Engineer: The target is a transposase IS30-like HTH domain-containing protein from Leuconostoc: MTSLSSQERTVIQTLLELNYSVRAIARFINRSPATVSVEIHQVTPYKADIAHALALKKRHLRGRHHTH

The starting antibody Fv is: VH: EVQLVESGPALVKPTQTLTLTCSFSGFSLSTEVLLVSWIRQPPGKALEWLALILSRGGDPYITYSSSLKTRLTISKDTSKSQVVLTMTNMDPVDTATYYCARGLPADRPDNFPFDLWGRGTLVTVSS VL: QPVLTQPPSASGTPGQRVTISCSGSSSNIGRYDVSWYQQVPGTAPKLLIYGNNKRASGVPDRFSGSKSATSASLAISGLQSEDEADYYCAADGGDYNRLIVFGGGTKLTVL

Here is the predicted structure of the unmutated complex.
Amino acid sequence: MTSLSSQERTVIQTLLELNYSVRAIARFINRSPATVSVEIHQVTPYKADIAHALALKKRHLRGRHHTH
Amino acid sequence: EVQLVESGPALVKPTQTLTLTCSFSGFSLSTEVLLVSWIRQPPGKALEWLALILSRGGDPYITYSSSLKTRLTISKDTSKSQVVLTMTNMDPVDTATYYCARGLPADRPDNFPFDLWGRGTLVTVSS
Amino acid sequence: QPVLTQPPSASGTPGQRVTISCSGSSSNIGRYDVSWYQQVPGTAPKLLIYGNNKRASGVPDRFSGSKSATSASLAISGLQSEDEADYYCAADGGDYNRLIVFGGGTKLTVL
């Protein structure tokens, strides 16, 4: 499974604000409901820019071992 | 009132590239979510979904019908309140009425119903 | 074969109740909500039903929707001449490649 993109996180936030279900959001971006559920609970209330910055920080620390 | 209007050429020759524009009025692209699809209908046949764009003032999220994705490009022009669809290598089987339609989430739906449609624009592809 | 199958035609007389079916599978209709559209010839489609059974704004209560695990149904009670139109169901196709799928359409004739 690839990491969520900035665009995908923006969609998650947008659809949450429009009261879409986790299942509908997951289907829209073609991800599992579990992936979306884990994502939205990383930051409360969910903010895509904050969540993406956290993901980039985590990936930078690991990327030295897994980069292409 | 929110409105969608399609525009583009009525006649296209085979192999040419089709460019269609969906213009909206009655809402602000800077503050509102844009969820728009393109849908076509060949004469006397069923509706076929082509592409959608979801935008909230920044870089849009875009997806295409898998069968047509190599021929389609969808984009937005915020300054003109427009969504643009481009379809390459037109063929007579692509003759259809092309619609743009808004998907509206209203009471936590598990899908994206199209609650507002443009009038459609007929595109004929012939030599 | 189409993902969502509708009868190509249906008919009724004024005042009757008519139903239009939309047959799919457990992976599409069984998993995702169904919407219904009315299309008067020469005009754009209009949303009638969303969320399986919820009427869109301005739609008379004589239109109703329902679904089971593999099929959906649109019912029109008190049939009127202006109900003569094409009717389409729509749902998620249930696979990665078909996010939005329409049925083949049903031409309703009011006799």
């Amino acid at each position: 499974m690839t990491s969520l993109s900035s665009q995908e996180r923006t969609v998650i936030q947008t659809l949450l604000e429009l009261n879409y279900s986790v299942r509908a959001i997951a289907r829209f971006i073609n991800r599992s409901p579990a992936t979306v559920s884990v994502e939205i609970h990383q930051v409360t209330p969910y903010k895509a820019d904050i969540a993406h910055a956290l993901a980039l920080k985590k990936r930078h620390l690991r990327g030295r071992h897994h980069t292409h | 009132e929110v409105q969608l209007v399609e525009s583009g050429p009525a006649l296209v020759k085979p192999t040419q590239t089709l460019t269609l524009t969906c213009s909206f009025s009655g809402f602000s692209l800077s503050t509102e979510v844009l969820l728009v699809s393109w849908i076509r209908q060949p004469p006397g046949k069923a509706l076929e979904w082509l592409a959608l764009i979801l935008s909230r003032g920044g870089d849009p999220y875009i997806t295409y019908s898998s069968s047509l994705k190599t021929r389609l490009t969808i984009s937005k022009d915020t300054s003109k309140s427009q969504v643009v669809l481009t379809m390459t290598n037109m063929d007579p089987v692509d003759t259809a009425t092309y619609y743009c339609a808004r998907g509206l989430p209203a009471d936590r739906p598990d899908n994206f119903p199209f609650d507002l449609w443009g009038r459609g624009t007929l595109v004929t592809v012939s030599s | 074969q189409p993902v969502l199958t509708q009868p190509p035609s249906a008919s009724g007389t004024p005042g009757q109740r008519v139903t239009i079916s939309c047959s799919g599978s457990s992976s599409n209709i069984g998993r995702y909500d169904v919407s219904w559209y009315q299309q008067v010839p020469g005009t754009a489609p209009k949303l009638l039903i969303y969320g399986n059974n919820k009427r869109a704004s301005g739609v008379p209560d004589r239109f109703s929707g329902s679904k089971s695990a593999t099929s959906a149904s649109l019912a029109i009670s008190g049939l009127q001449s202006e109900d003569e139109a094409d009717y389409y169901c729509a749902a998620d196709g249930g696979d990665y490649n078909r996010l939005i799928v329409f049925g083949g359409g049903t031409k309703l004739t009011v006799l």

Where do they meet?

Analyst: On a mostly helical surface of the target. Val11, Leu15, Leu18, Phe28 and Ile29 offer hydrophobic side chains, Arg23 and Arg27 carry positive charge, and Asn19, Tyr20 and Ser21 lie in a loop. All structures and outcomes here are computed predictions, untested by experiment. Numbering is sequential along each chain. Residues marked heavy or light are the antibody's, and the rest are the target's.

Engineer: The starting Fv is the working design for now. True or false: heavy L35I, L54A and R108V, one swap in each heavy CDR, would favor binding.

Analyst: False; they are predicted to disfavor it. Originally, heavy Leu54 packs against Val11, Leu15 and Phe28, heavy Arg108 rests on Asn19, and heavy Leu35 grazes Tyr20. The candidate has no reliable pose, so its contacts are unknown, but alanine is probably too short to cover that hydrophobic patch.

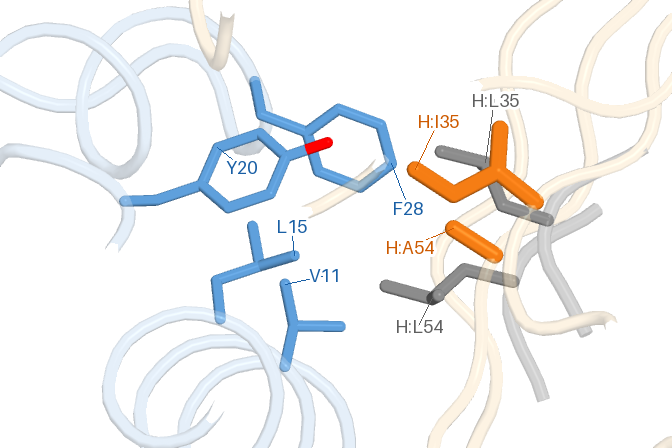
Heavy L54A and L35I laid onto the earlier pose near Val11, Leu15, Tyr20 and Phe28, with old side chains gray, new ones orange and target residues blue. The close-ups each come from a single predicted structure, whose polar contacts are dashed; the text counts only contacts that most of the models share.

Engineer: Is binding lower or higher after heavy Y61H with light Y32G and L99Y?

Analyst: Lower, the prediction says. Heavy Tyr61 in CDR-H2 covers Val11, Phe28 and Ile29, while light Tyr32 and Leu99 lie against Arg27. Histidine's smaller, more polar ring may suit that hydrophobic surface less, but the candidate's placement is too uncertain to tell.

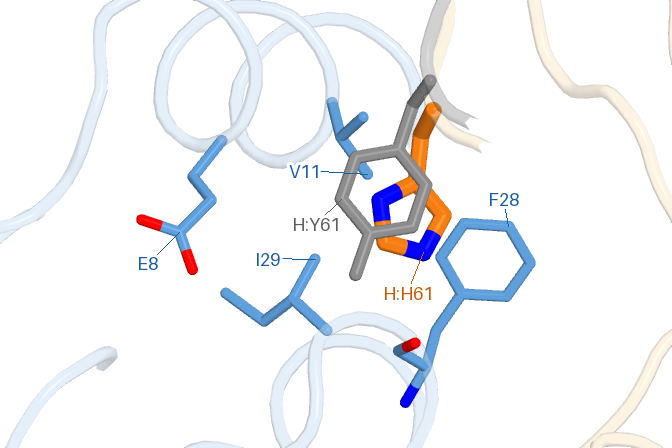
Heavy Y61H laid onto the earlier pose, beside Glu8, Val11, Phe28 and Ile29.

Engineer: Suppose someone swaps in heavy P109L and N111T with light Y32G. Is that an upgrade?

Analyst: Yes, a predicted upgrade, and it becomes the working design. In CDR-H3, heavy Pro109 packs on Tyr20, whereas leucine hydrogen-bonds to Ser21 through its backbone. Proline lacks a backbone NH, so replacing it plausibly helps the loops pair. Heavy Ala106 also gains a backbone bond to Leu18. Heavy Thr111 only brushes Tyr20 and Ala24, and light Gly32 gives up the tyrosine's packing on Arg27.

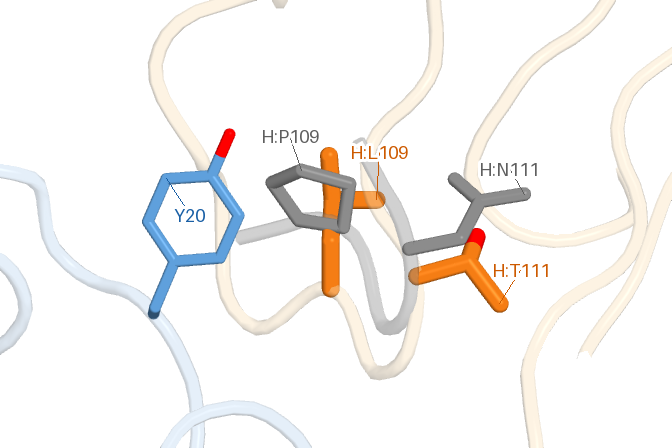
Heavy P109L and N111T beside Tyr20.

Engineer: What is the net effect of heavy L52F, Y61N and L109K?

Analyst: A large predicted loss. In the working design, heavy Leu52 and Tyr61 both press on Phe28 from CDR-H2, and heavy Leu109 bonds to Ser21. No trustworthy pose emerges afterward. Phenylalanine may crowd Phe28, and asparagine would offer much less hydrophobic surface than tyrosine.

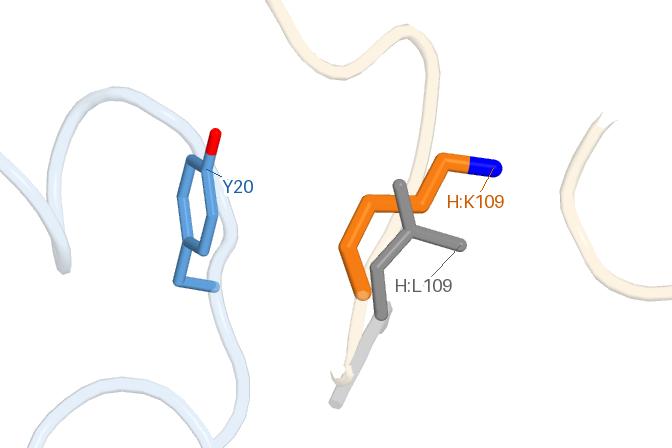
Heavy L109K next to Tyr20.

Engineer: True or false: heavy F112Y with light G94F would favor binding.

Analyst: False; predicted binding falls sharply. Heavy Phe112 in CDR-H3 sits among Leu15, Tyr20, Ala24 and Phe28. Tyrosine loses Leu15 but keeps the rest and bonds to the Ala24 backbone. Light Phe94 packs on Arg27, which glycine hardly reaches. These contacts don't explain the drop, though losing glycine could strain CDR-L3.

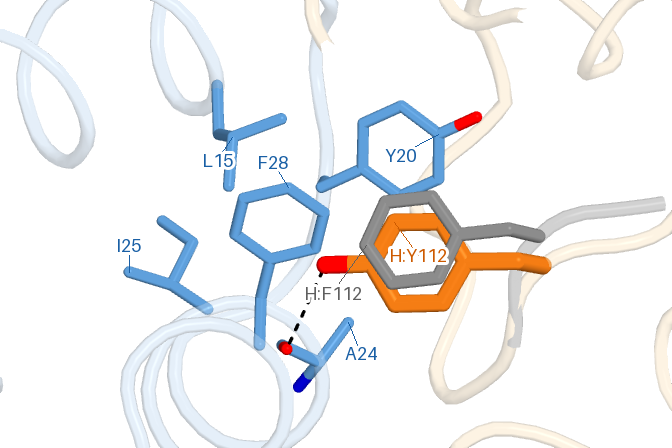
Heavy F112Y among Leu15, Tyr20, Ala24, Ile25 and Phe28.

Engineer: Is binding lower or higher after heavy R56S and D110F with light G94R?

Analyst: Much lower, as modelled. Heavy Arg56 in CDR-H2 forms a salt bridge with Glu17, and heavy Asp110 in CDR-H3 forms one with Arg23 while bonding to Ser21. The candidate can't be placed with confidence, but neither replacement can make a salt bridge, and light Arg94 would add positive charge near Arg27.

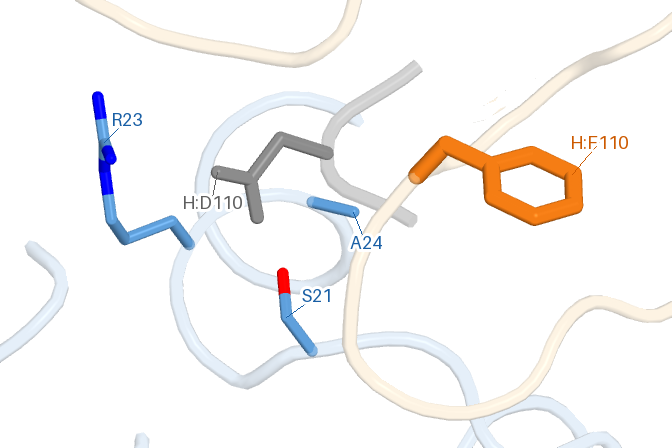
Heavy D110F laid onto the earlier pose, by Ser21, Arg23 and Ala24.

Engineer: Would heavy V33A and D110W with light G93K be an upgrade?

Analyst: No, a steep predicted downgrade, with the pose unresolved. Heavy Val33 in CDR-H1 packs on Thr14 and Leu18, which alanine would struggle to reach. Tryptophan replaces the small acid beside Arg23 with a bulky ring. Light Gly93 skims Arg27, so lysine there may be repelled.

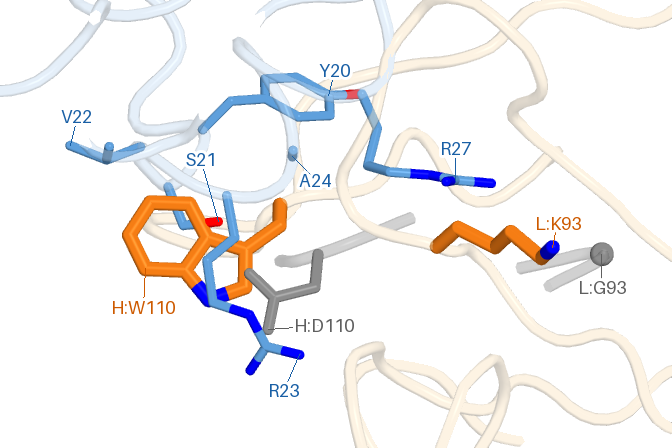
Heavy D110W and light G93K laid onto the earlier pose, near Tyr20, Ser21, Val22, Arg23, Ala24 and Arg27.

Engineer: What is the net effect of heavy G103P and F114L, toward the two ends of CDR-H3?

Analyst: A net gain in predicted binding, and both carry forward into the working design. Neither old residue steadily touches the target. Heavy Pro103 just grazes Tyr20, and heavy Leu114 stays clear. Elsewhere, heavy Thr63 in the framework gains packing on Phe28, while heavy Ala106 loses Leu18 and Tyr20. The benefit may be indirect, perhaps through a stiffer or reseated loop.

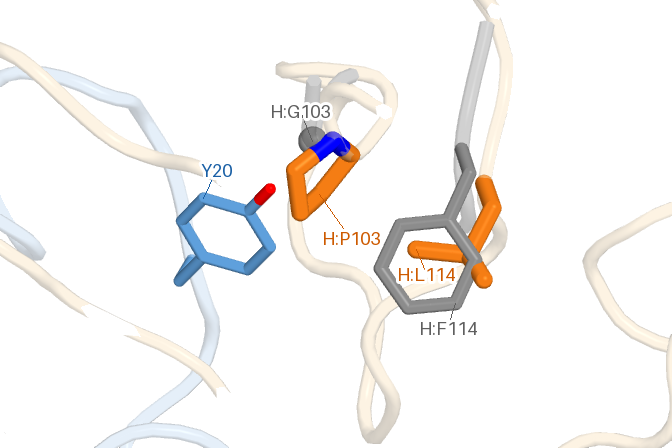
Heavy G103P and F114L, shown with Tyr20.

Engineer: True or false: heavy P103L and L109F would favor binding.

Analyst: False; they are expected to disfavor it strongly. Heavy Leu103 grazes Tyr20 as proline does, and heavy Phe109 keeps the Ser21 bonds while adding packing on Tyr20. Yet heavy Thr63 loses both its packing and its hydrogen bond to Phe28, suggesting that changes in CDR-H3 shift the fit elsewhere.

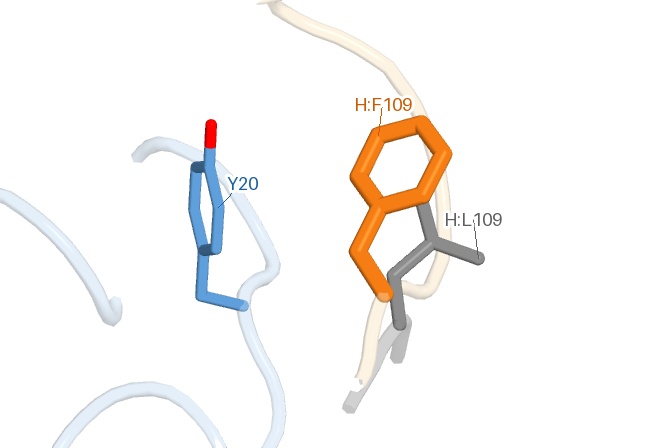
Heavy L109F alongside Tyr20.

Engineer: Is binding lower or higher after heavy T111L and F112L?

Analyst: Far lower in the prediction. Heavy Phe112 packs on Tyr20, Ala24 and Phe28, but leucine there makes no lasting contact. Heavy Leu111 reaches Tyr20 and Phe28, apparently a poor substitute for the ring. Heavy Leu109 loses its bond to the Ser21 backbone, and heavy Thr63 leaves Phe28.

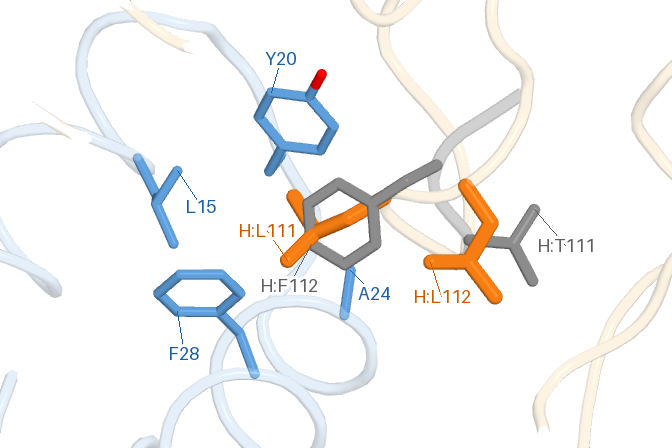
Heavy F112L and T111L near Leu15, Tyr20, Ala24 and Phe28.

Engineer: Suppose someone swaps in heavy Y61S and L109W. An upgrade?

Analyst: No, a predicted downgrade. Heavy Tyr61 spans Gln7, Val11, Phe28 and Ile29 and bonds to the Ile29 backbone, whereas little serine retains only Phe28. Heavy Trp109 keeps the Ser21 bonds and adds nothing, so the missing tyrosine seems the likelier cause.

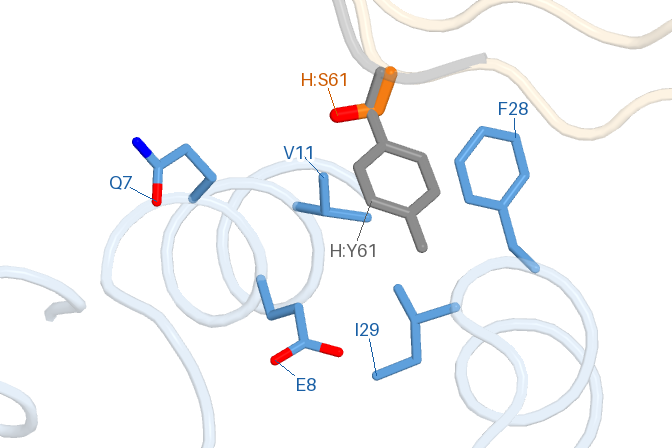
Heavy Y61S with Gln7, Glu8, Val11, Phe28 and Ile29.

Engineer: What is the net effect of heavy Y61K, R108I and D110I?

Analyst: A large loss in computed binding. Heavy Lys61 reaches Val11 and Phe28 but misses Gln7 and Ile29. Heavy Ile108 loses the arginine's backbone pairing with Asn19, and heavy Ile110 stays against Arg23 without the aspartate's Ser21 bond. New contacts elsewhere with Leu18 and Tyr20 apparently can't offset the lost hydrogen bonds.

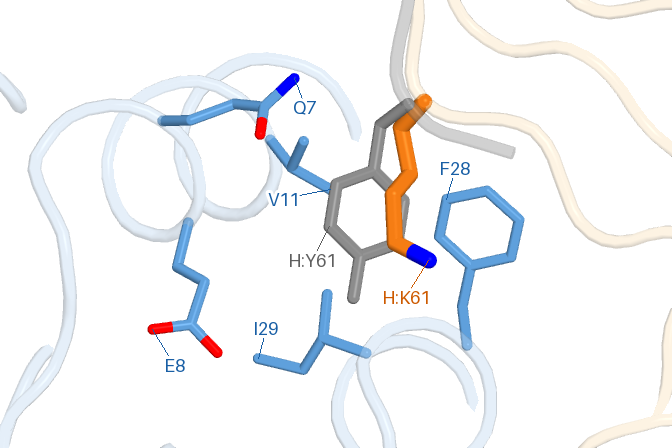
Heavy Y61K facing Gln7, Glu8, Val11, Phe28 and Ile29.

Engineer: True or false: heavy P103G with D110E would favor binding.

Analyst: False; predicted binding is much weaker. Heavy Glu110 keeps the charge and the Ser21 bond, but trades packing on Arg23 for a backbone hydrogen bond with Arg27. Heavy Gly103 no longer grazes Tyr20, heavy Arg108 unpairs from Asn19, and heavy Thr63 leaves Phe28. The longer acid, a looser loop or both could be responsible.

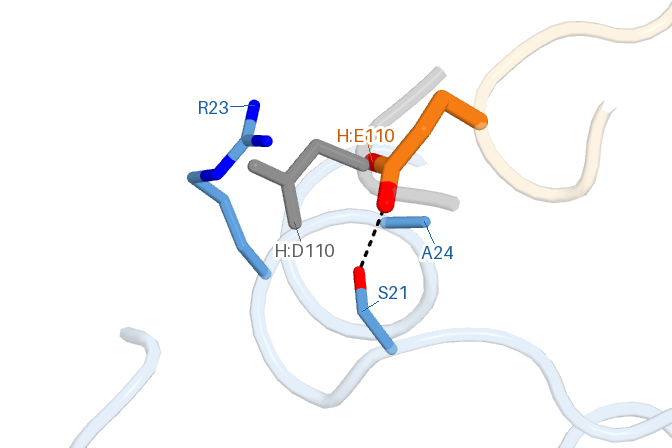
Heavy D110E by Ser21, Arg23 and Ala24.

Engineer: Is binding lower or higher after heavy L54H, L104V and F112Y?

Analyst: Neither; it is predicted to be essentially the same, so the working design stays. Heavy His54 exchanges Leu15 for Thr10 and bonds to Thr14, still covering Val11 and Phe28. Heavy Val104 in CDR-H3 preserves the backbone bond to Tyr20. Heavy Tyr112 keeps the ring's packing and again bonds to Ala24. Its tolerance here points toward light G94F in the earlier drop, though the surrounding residues differ.

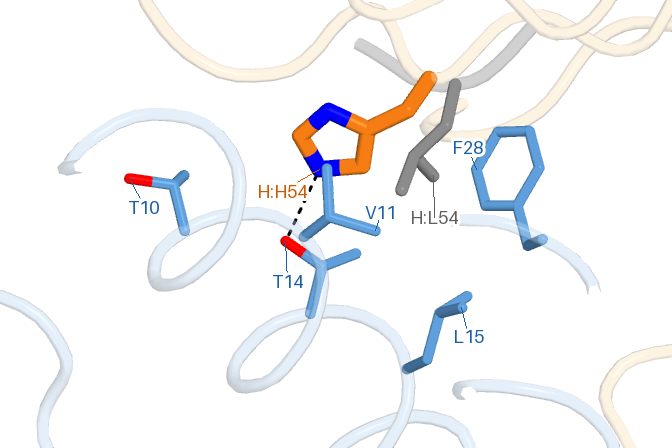
Heavy L54H among Thr10, Val11, Thr14, Leu15 and Phe28.

Engineer: Would heavy D107H with light L99K be an upgrade?

Analyst: No, a downgrade is expected. Heavy position 107 in CDR-H3 scarcely meets Asn19 with either side chain. Light Leu99 in CDR-L3 packs on Arg27, but lysine has no stable contact, plausibly because like charges repel. Heavy Leu54 and Arg56 also lose their hold on Thr14.

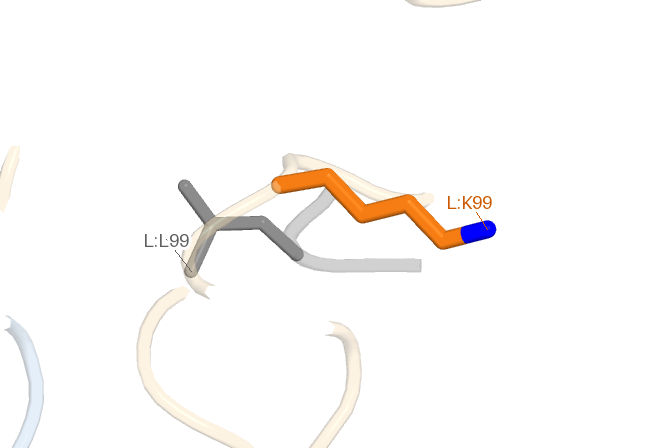
Light L99K, with the old binder laid onto the new pose and no target residue close enough to draw.

Engineer: What is the net effect of heavy T111F with light R98K?

Analyst: A net loss, as predicted binding goes. Heavy Phe111, despite its size, only brushes Tyr20 and Ala24, like threonine. Light Arg98 in CDR-L3 has a backbone hydrogen bond with Arg27, while lysine loses contact. Keeping the charge may therefore not be enough to hold that arrangement.

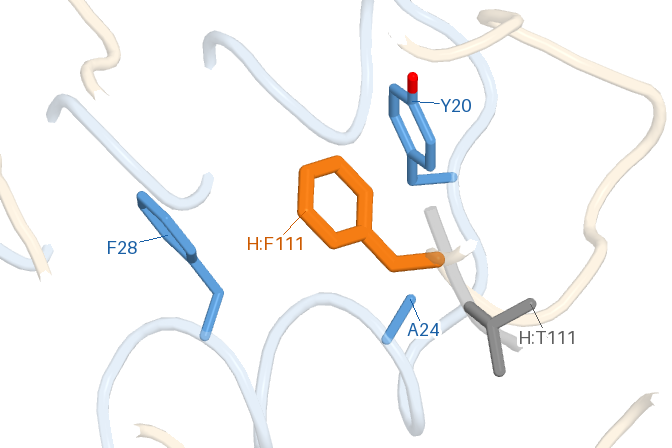
Heavy T111F near Tyr20, Ala24 and Phe28.

Engineer: True or false: heavy P103N and R108D with light Y96D would favor binding.

Analyst: False; the prediction is weaker binding. Heavy Asp108 keeps the backbone pairing with Asn19 despite the reversed charge, and heavy Asn103 still grazes Tyr20. Light Tyr96 in CDR-L3 packs on Asn30, but aspartate only skims Asn30 and Arg27, forming no salt bridge. That lost packing may matter, as may heavy Thr63 leaving Phe28 again.

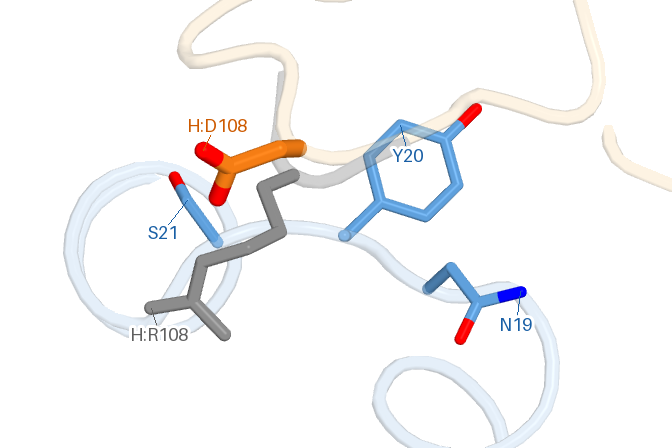
Heavy R108D beside Asn19, Tyr20 and Ser21.

Engineer: Is binding lower or higher after heavy P105R with light R31A?

Analyst: Higher, by the prediction, and this becomes the working design. Light Arg31 in CDR-L1 holds a positive charge close to Arg23 and Arg27. Alanine keeps the backbone bond with Arg23 and presumably relieves the repulsion. In CDR-H3, heavy Arg105 packs on Leu18, where proline merely brushes Tyr20. Heavy Leu109 gains backbone pairing with Asn19, light Asp92 gains packing on Arg23, and heavy Asp110 trades its Ser21 bond for one with Arg23.

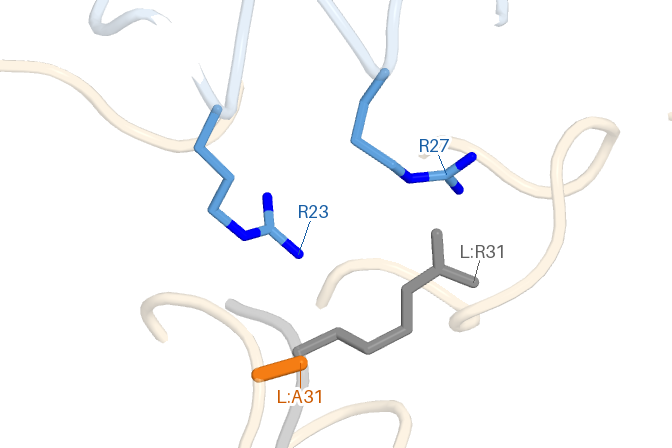
Light R31A next to Arg23 and Arg27.

Engineer: Which design comes out best overall?

Analyst: That one, carrying heavy G103P, P105R, P109L, N111T and F114L with light R31A and Y32G. Its modelled interface is confident, and its predicted binding is far better than the start's. The sequence is: VH: EVQLVESGPALVKPTQTLTLTCSFSGFSLSTEVLLVSWIRQPPGKALEWLALILSRGGDPYITYSSSLKTRLTISKDTSKSQVVLTMTNMDPVDTATYYCARPLRADRLDTFPLDLWGRGTLVTVSS VL: QPVLTQPPSASGTPGQRVTISCSGSSSNIGAGDVSWYQQVPGTAPKLLIYGNNKRASGVPDRFSGSKSATSASLAISGLQSEDEADYYCAADGGDYNRLIVFGGGTKLTVL

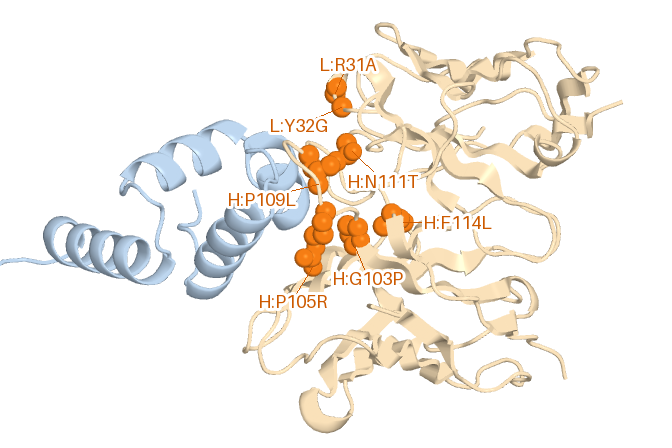
The whole final complex, with the target pale blue, the binder pale orange and side chains that differ from the start as orange spheres.

Engineer: So what does this target want from a binder?

Analyst: The swaps come in groups, so single-position lessons are inferences. Around Val11, Tyr20 and Phe28, the predictions favor broad packing: tyrosine at heavy 61, an aromatic ring at heavy 112, and leucines at heavy 52 and 54, with histidine apparently tolerated at 54. Along Asn19 to Ser21, they favor backbone hydrogen bonds from CDR-H3, with proline at heavy 103 and leucine at heavy 109.

For the charged patches, they favor heavy Arg56 opposite Glu17, heavy Asp110 and light Asp92 beside the target's arginines, and a small neutral residue at light 31, with light Tyr96, Arg98 and Leu99 kept against Asn30 and Arg27. They argue against adding positive charge near Arg23 and Arg27, replacing heavy Tyr61 or Asp110, and putting large side chains at light 93 or 94.